# Shaping a minibinder against a RelE/ParE family toxin

The target is a type II toxin-antitoxin system RelE/ParE family toxin from Desulfovibrionales: MAGDDAAWAVGFTRRAEEDLRGIFAFLSENDGPDIAEAILEKFVRARDSLKELPDRGRIPPELQRVNILSYREIQVAPYRVIYQVNKAAREVYIHVVADGRRNFTELLRERLLMPPVSG

The starting design is a 93-residue minibinder: MFTEREREIARELKARIGSLEELTDEEVQEILDEMGSRVRRQLRLIYLLSGDDEEKLERILEEGGFGSLRELFDEESLRAFVRFAVRYIRRNR

Co-folded model of the target and the binder:
């Protein structure tokens, strides 16, 4: 596939920022600095890859099963990175970053498909 | 916990920032070399989240999303240091 001459802007939603802060707080407490730094660098590379190849990710199987085709995923093992491409704006927005061993059917429904719950 | 060396560097930076001194890339690099991996990880996380987006960086600075760096700096010094450091990381990526 021929590449586009202009790079895409890649951002994180506020909820995805919270995801990453939680992940790195956990890694700092439990896995030590070398592992945390290695994983952080992999996230930087993954974000930067989407600037060049916004369509590289697959459709998450959990969403494909319910015919929701507007999200894509890449992986920074063991984490899954769920994003959306806005071609008109030439933007990629990352919506969810979470450990892939979690129940993503429930997680993605709550994060992407449901309105906020009021108490 | 931060080391005594990291705390000493933070106090010295507070004085420079209070006098409105800009940090050169060489000074930022020297500071980062002396800071522990915890400081460098927090700065790199802020870079990950903000990318090249100055408006997002300023939002993160205003909201105080610094993690453990807050234990090391007062609020004003922290914002200034993080701004210099993230811009340095952008230029040297």
């Amino acid at each position: 596939m021929a590449g586009d001459d202009a790079a895409w802007a890649v951002g994180f939603t506020r909820r995805a920022e919270e995801d990453l802060r939680g992940i790195f707080a956990f890694l700092s407490e439990n896995d030590g600095p070398d592992i945390a730094e290695a994983i952080l660098e992999k996230f930087v590379r993954a974000r930067d890859s989407l600037k060049e190849l916004p369509d590289r990710g697959r459709i998450p199987p959990e969403l494909q099963r319910v015919n929701i085709l507007s999200y894509r995923e890449i992986q920074v093992a063991p984490y899954r990175v769920i994003y959306q491409v806005n071609k008109a704006a030439r933007e990629v927005y990352i919506h969810v970053v979470a450990d892939g061993r979690r129940n993503f059917t429930e997680l993605l429904r709550e994060r992407l498909l449901m309105p906020p719950v009021s108490g | 916990m931060f080391t005594e060396r990291e705390r000493e560097i933070a106090r010295e930076l507070k004085a420079r920032i209070g006098s409105l001194e800009e940090l050169t890339d060489e000074e930022v690099q020297e500071i980062l070399d002396e800071m522990g991996s915890r400081v460098r990880r927090q700065l790199r996380l802020i870079y990950l989240l903000s990318g090249d987006d100055e408006e997002k960086l300023e939002r993160i600075l205003e909201e105080g999303g610094f993690g453990s760096l807050r234990e090391l700096f007062d609020e004003e010094s922290l914002r200034a240091f993080v701004r210099f450091a993230v811009r340095y990381i952008r230029r040297n990526r």

The site is mostly helical. The target's Phe12, Leu20, Phe24, Leu40, Phe43 and Val44 form a hydrophobic surface, bordered by charged residues such as Arg14, Glu17, Arg21, Glu37, Glu41 and Arg47. The binder meets it mainly with helices 3 and 4. All structures and changes in binding described here are computed, not measured.

## The hydrophobic center and its polar border

Round 1 puts tryptophan in place of the binder's Leu48 and histidine in place of Arg59, and predicted affinity falls sharply. Leu48, on helix 3, nestles among the target's Phe12, Leu20, Leu40, Phe43, Val44 and Arg47, while Arg59, on helix 4, forms a salt bridge with the target's Glu17. The mutant cannot be placed reliably, perhaps because tryptophan is too bulky.

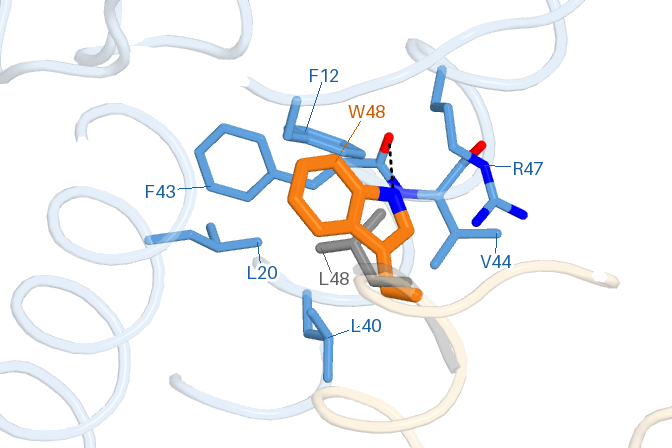
Tryptophan in place of Leu48 near the target's Phe12, Leu20 and Phe43, with the old side chain gray, the new one orange and target residues blue. In every panel, a dashed line is a polar contact in that particular model; the text goes by what most predictions agree on, which may be fewer bonds.

With arginine in place of Tyr47 and tryptophan in place of Leu48, round 2 scores far below the starting design. Tyr47 hydrogen-bonds to the target's Arg47 and rests against it, so an arginine here could be repelled. No trustworthy complex emerges to confirm this.

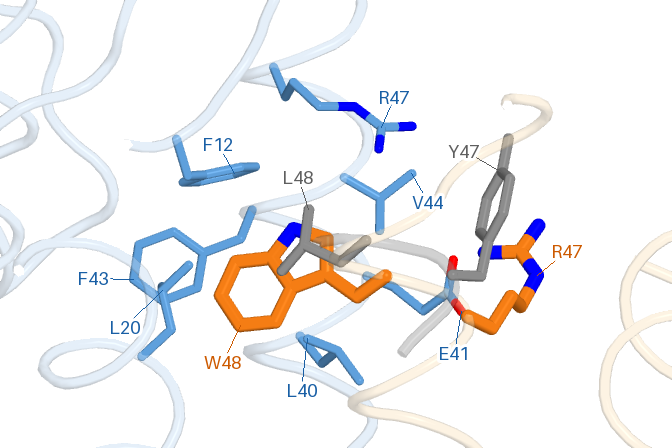
Arginine in place of Tyr47 and tryptophan in place of Leu48, with the target's Phe43, Val44 and Arg47.

Round 3 tries tryptophan in place of Lys56 and glutamine in place of Glu63, and comes out far behind in the prediction. These helix 4 residues supply, respectively, a hydrogen bond to the backbone of the target's Phe12 and a salt bridge to its Arg14. Both charges disappear, and the binder's position becomes uncertain.

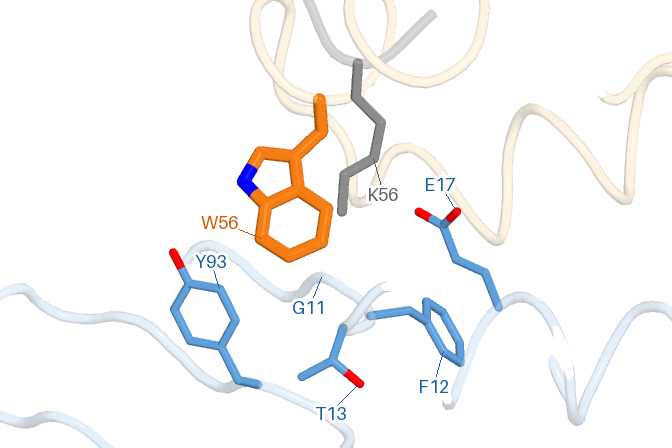
Tryptophan in place of Lys56, beside the target's Phe12, Thr13 and Glu17.

Phenylalanine in place of Tyr47, tryptophan in place of Leu48 and alanine in place of Gly51 make round 4 far inferior by the score. Tyr47 loses its hydroxyl, and the loop residue Gly51 only grazes the target's Arg47. The complex is again unresolved, and Trp48 is a recurring suspect.

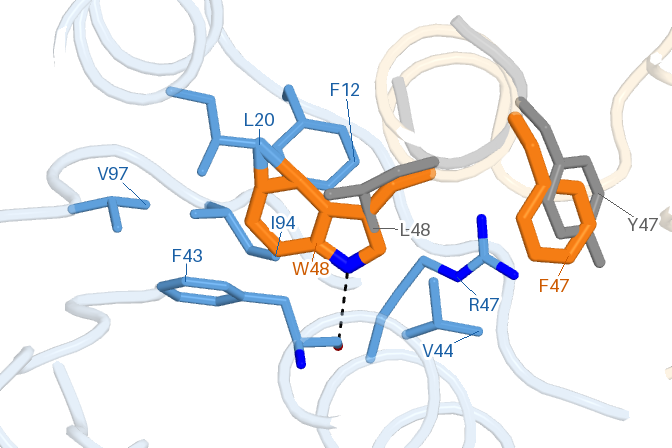
Phenylalanine in place of Tyr47 and tryptophan in place of Leu48, with the target's Phe12, Phe43 and Arg47.

Round 5, with glutamine in place of Asp52 and methionine in place of Lys56, is expected to be a much weaker binder. Glutamine cannot keep the salt bridge from loop residue Asp52 to the target's Lys51, and methionine lacks lysine's hydrogen-bond donor. No dependable arrangement is found.

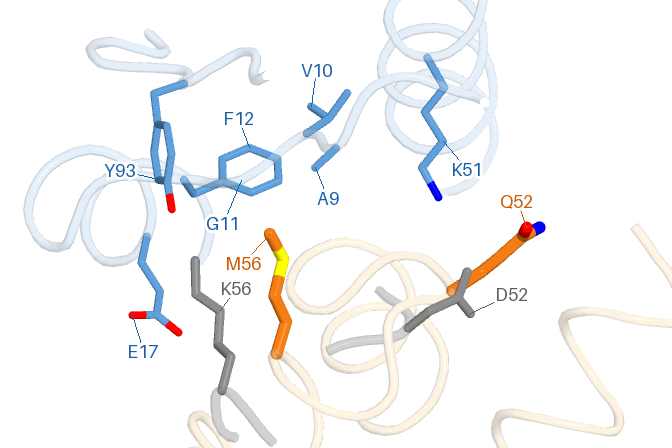
Glutamine in place of Asp52 and methionine in place of Lys56, near the target's Phe12 and Lys51.

In round 6, tyrosine in place of Arg59 and proline in place of Glu63 send predicted affinity steeply down. The charged partners of the target's Glu17 and Arg14 both go, and proline may disturb helix 4, though the model is too uncertain to show it.

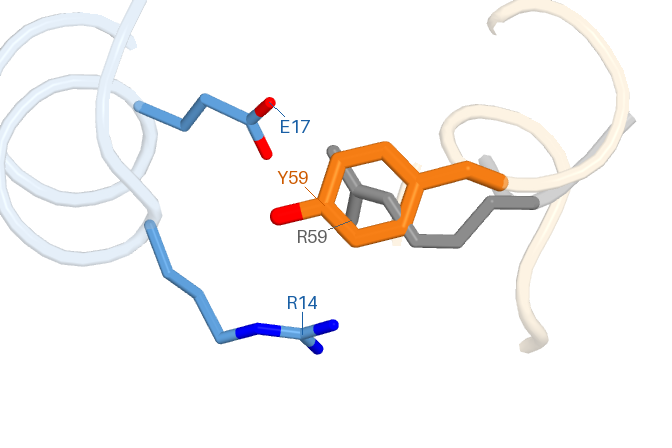
Tyrosine in place of Arg59, with the target's Arg14 and Glu17.

## Along helix 3 and its flanks

Round 7 has serine in place of Arg40 and isoleucine in place of Leu48, and scores far below the start. Arg40 only brushes the target's Glu37, so the central mutation seems the likelier cause: isoleucine matches leucine's size but branches nearer the backbone. The new contacts cannot be read reliably.

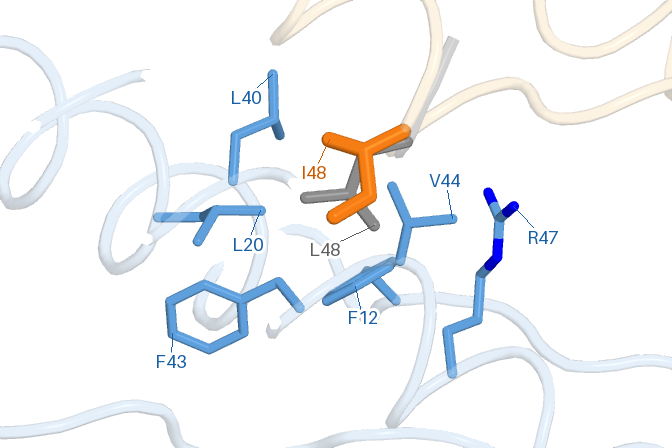
Isoleucine in place of Leu48, among the target's Phe12, Leu20, Leu40 and Phe43.

Glutamate in place of Arg41, glutamine in place of Arg44 and methionine in place of Leu48 leave round 8 far behind in the prediction, with no credible complex. The binder's Arg44 can no longer form its salt bridge to the target's Glu41, and a new negative charge may sit poorly near the target's Glu37.

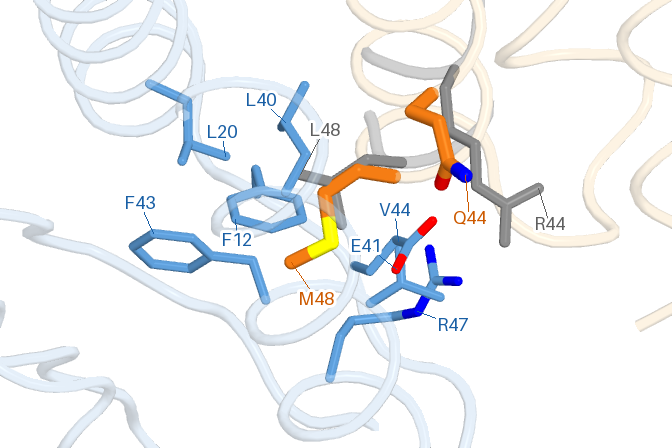
Glutamine in place of Arg44 and methionine in place of Leu48, with the target's Leu40, Glu41 and Val44.

Round 9 puts proline in place of Arg41 and histidine in place of Arg59, and predicted affinity rises. Arg41 had hydrogen-bonded to the target's Ser28 and lain along Pro33, Ala36 and Leu40. Compact proline meets Phe24, Pro33 and Glu37, and the binder's Arg40 and Arg44 now engage that glutamate, which suggests that helix 3 settles differently.

His59 gives up the salt bridge to the target's Glu17 but also removes a positive charge beside Arg14. The binder's Lys56 and Gly65 each lose a hydrogen bond. Neither mutation can be credited alone, and both carry forward in the best design so far.

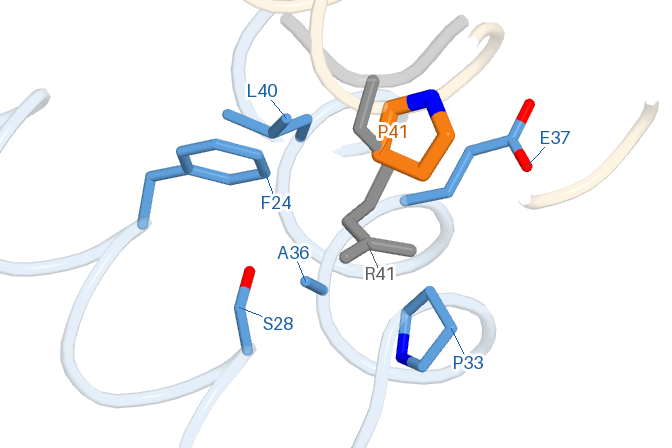
Proline in place of Arg41, with the target's Phe24, Ser28, Pro33 and Glu37.

Round 10 brings glutamate in place of Pro41, isoleucine in place of Leu48 and leucine in place of Glu63, and is far inferior by the score to the best design so far. It alters the hydrophobic center and removes the salt bridge to the target's Arg14. With no reliable placement, the causes cannot be separated.

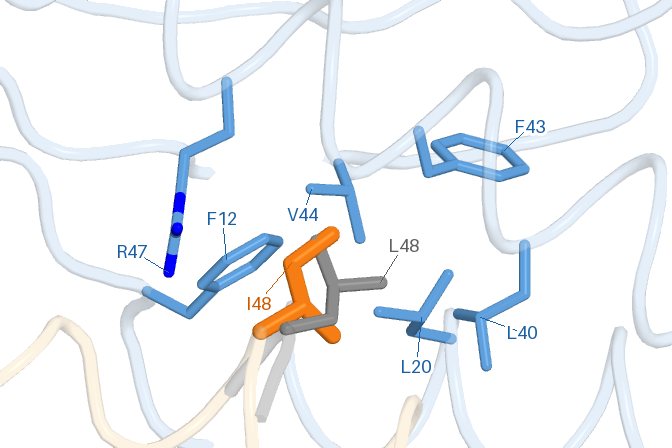
Isoleucine in place of Leu48, facing the target's Leu20, Phe43 and Val44.

With isoleucine in place of Leu48 and alanine in place of Gly65, round 11 is expected to bind much more weakly. Isoleucine still reaches the target's Phe12, Leu20 and Val44, but no longer lies against Phe43 or Arg47. Ala65, in a loop, only skims the target's Arg21. Poorer filling of the center is a plausible cause.

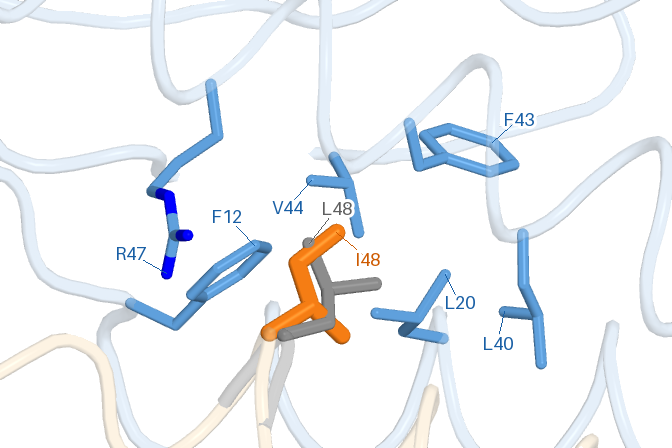
Isoleucine in place of Leu48, with the target's Phe12, Phe43 and Arg47.

Round 12 uses glutamate in place of Arg40, isoleucine in place of Leu49 and valine in place of Arg93, and predicted affinity drops heavily. Leu49 covers the target's Phe12, Glu17 and Leu20, while Arg93 has no lasting contact. The complex is uncertain, but reversing Arg40's charge would turn its salt bridge with the target's Glu37 into repulsion.

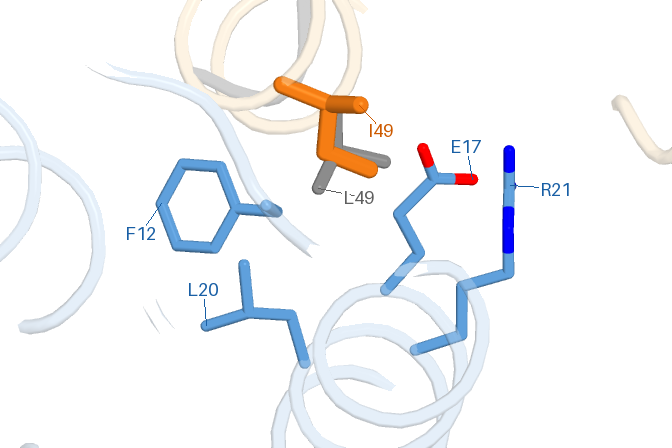
Isoleucine in place of Leu49, near the target's Phe12, Glu17 and Leu20.

Lysine in place of Arg40 and arginine in place of Pro41 put round 13 far behind in the prediction. Arg41 regains its hydrogen bond to the target's Ser28 but misses Phe24 and Glu37. Lys40 fails to hold Glu37, so keeping a positive charge does not guarantee keeping a salt bridge.

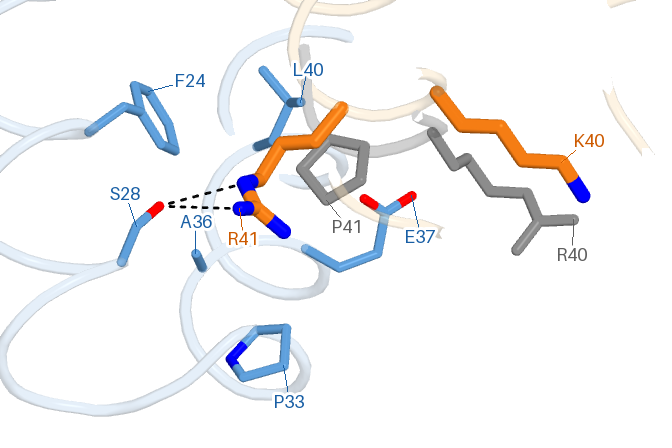
Lysine in place of Arg40 and arginine in place of Pro41, with the target's Phe24, Ser28 and Glu37.

Round 14, with tyrosine in place of Gln42 and isoleucine in place of Leu45, scores far below the best design so far. Tyrosine adds contact with the target's Phe24. Ile45 keeps Phe24 and Leu40 but trades Leu20 for Arg21, and the binder's Leu49 also leaves Leu20. Uncovering that leucine may outweigh the added ring.

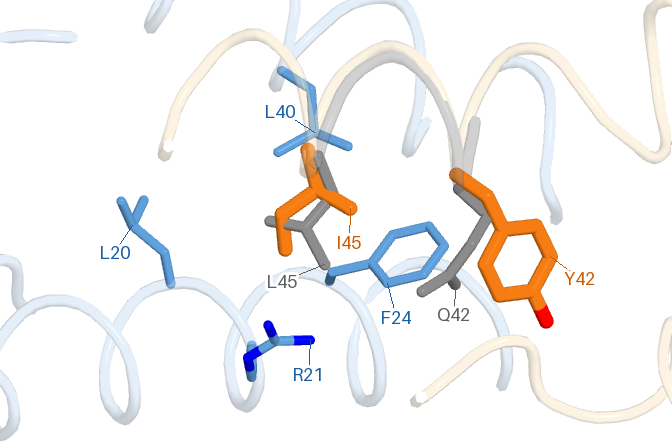
Tyrosine in place of Gln42 and isoleucine in place of Leu45, by the target's Leu20, Arg21 and Phe24.

## The two ends of the site

Round 15 places glutamate in place of Ser37, isoleucine in place of Leu49 and arginine in place of Gly65. Predicted affinity is essentially unchanged, and the mutations are not kept. Residue 37, on helix 3, still touches the target's Pro33, while Ile49 retreats from Phe12 and Leu20. Arg65 leans on the target's Arg21 and pairs with Glu18, despite like charges nearby. Gains and losses may cancel.

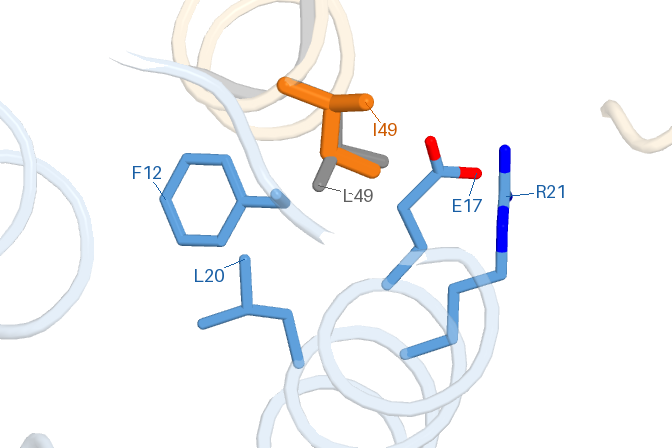
Isoleucine in place of Leu49, with the target's Phe12, Leu20 and Arg21.

Arginine in place of Ser37 and histidine in place of Pro41 make round 16 inferior by the score. Arg37 forms salt bridges with the target's Asp34 and Glu37, but the binder's Arg40 loses its hold on that glutamate, and His41 misses the target's Phe24. The new pairings seem to come at the expense of existing contacts.

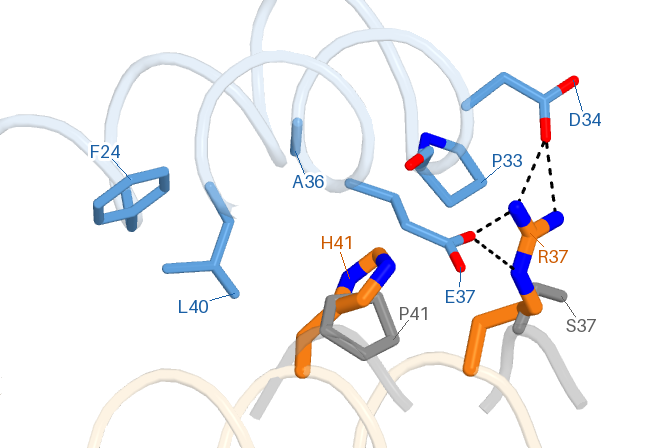
Arginine in place of Ser37 and histidine in place of Pro41, with the target's Phe24, Asp34 and Glu37.

Round 17 has proline in place of Ser37, glutamine in place of Arg44 and phenylalanine in place of Leu48, and is expected to be a far weaker binder. Pro37 stays against the target's Pro33, but Gln44 forfeits the salt bridges to Glu37 and Glu41. Phe48 swaps the target's Leu20 for Leu40, and the binder's residues 47 and 48 both lose backbone hydrogen bonds to the target's Arg47, hinting that the ring displaces the helix.

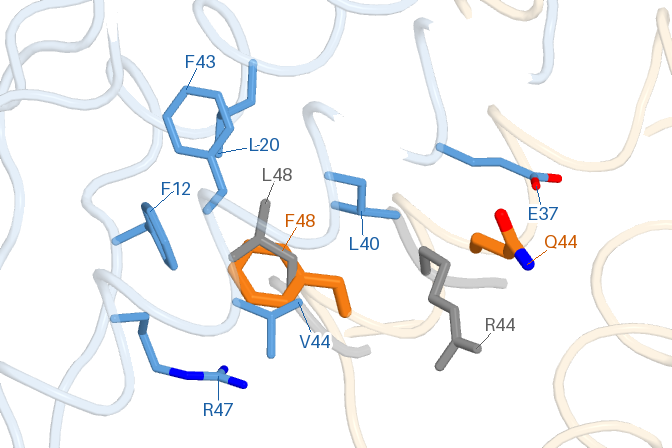
Glutamine in place of Arg44 and phenylalanine in place of Leu48, with the target's Leu20, Glu37 and Arg47.

With alanine in place of Pro41, tyrosine in place of Gly65 and lysine in place of Arg87, round 18 comes out ahead in the prediction. Ala41 keeps the target's Phe24 and Glu37 and trades Pro33 for Ala36. Tyr65 lies against the target's Arg21, a natural partner for an aromatic ring, while Lys87, on helix 6, makes no persistent contact. The binder's Ser37 gains hydrogen bonds to the target's Asp34, though Arg44 releases Glu37. All three mutations are kept, their separate contributions unknown.

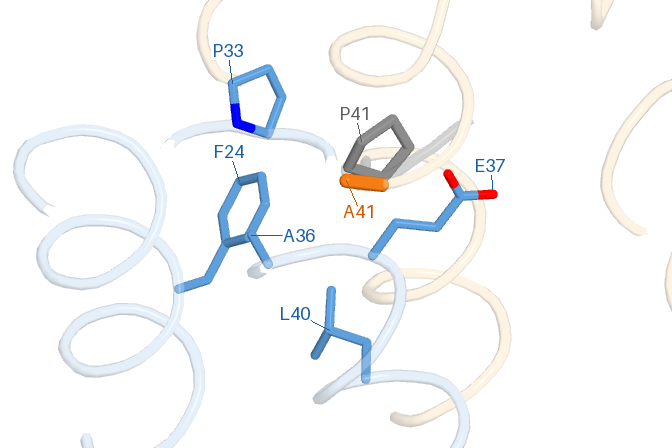
Alanine in place of Pro41, with the target's Phe24, Ala36 and Glu37.

## The whole interface

The best design overall comes from round 18 and carries Ala41, His59, Tyr65 and Lys87. It scores far above the start, and its interface is modelled with confidence.

Its sequence is: MFTEREREIARELKARIGSLEELTDEEVQEILDEMGSRVRAQLRLIYLLSGDDEEKLEHILEEGYFGSLRELFDEESLRAFVRFAVKYIRRNR

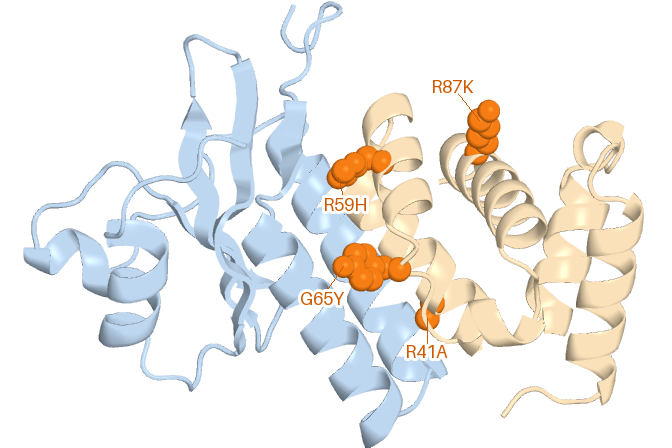
The final complex, with the target pale blue, the binder pale orange and side chains that differ from the start as orange spheres.

The predictions favor a binder whose helix 3 lays leucines at 45, 48 and 49 across the target's Phe12, Leu20, Phe24 and Phe43. Leu48 looks least negotiable: every design with tryptophan, phenylalanine, methionine or isoleucine there falls far behind, though always alongside other mutations. Position 41 appears to suit a small nonpolar residue that reaches the target's Phe24.

Around this center, the favored design pairs its Arg40 and Arg44 with the target's Glu37 and Glu41, Asp52 with Lys51, Lys56 with Glu17, and Glu63 with Arg14. Its Ser37 and Tyr47 hydrogen-bond to the target's Asp34 and Arg47, and its Tyr65 covers Arg21. The predictions argue against reshaping Leu48, neutralizing or reversing these paired charges, and adding peripheral contacts at the cost of central ones.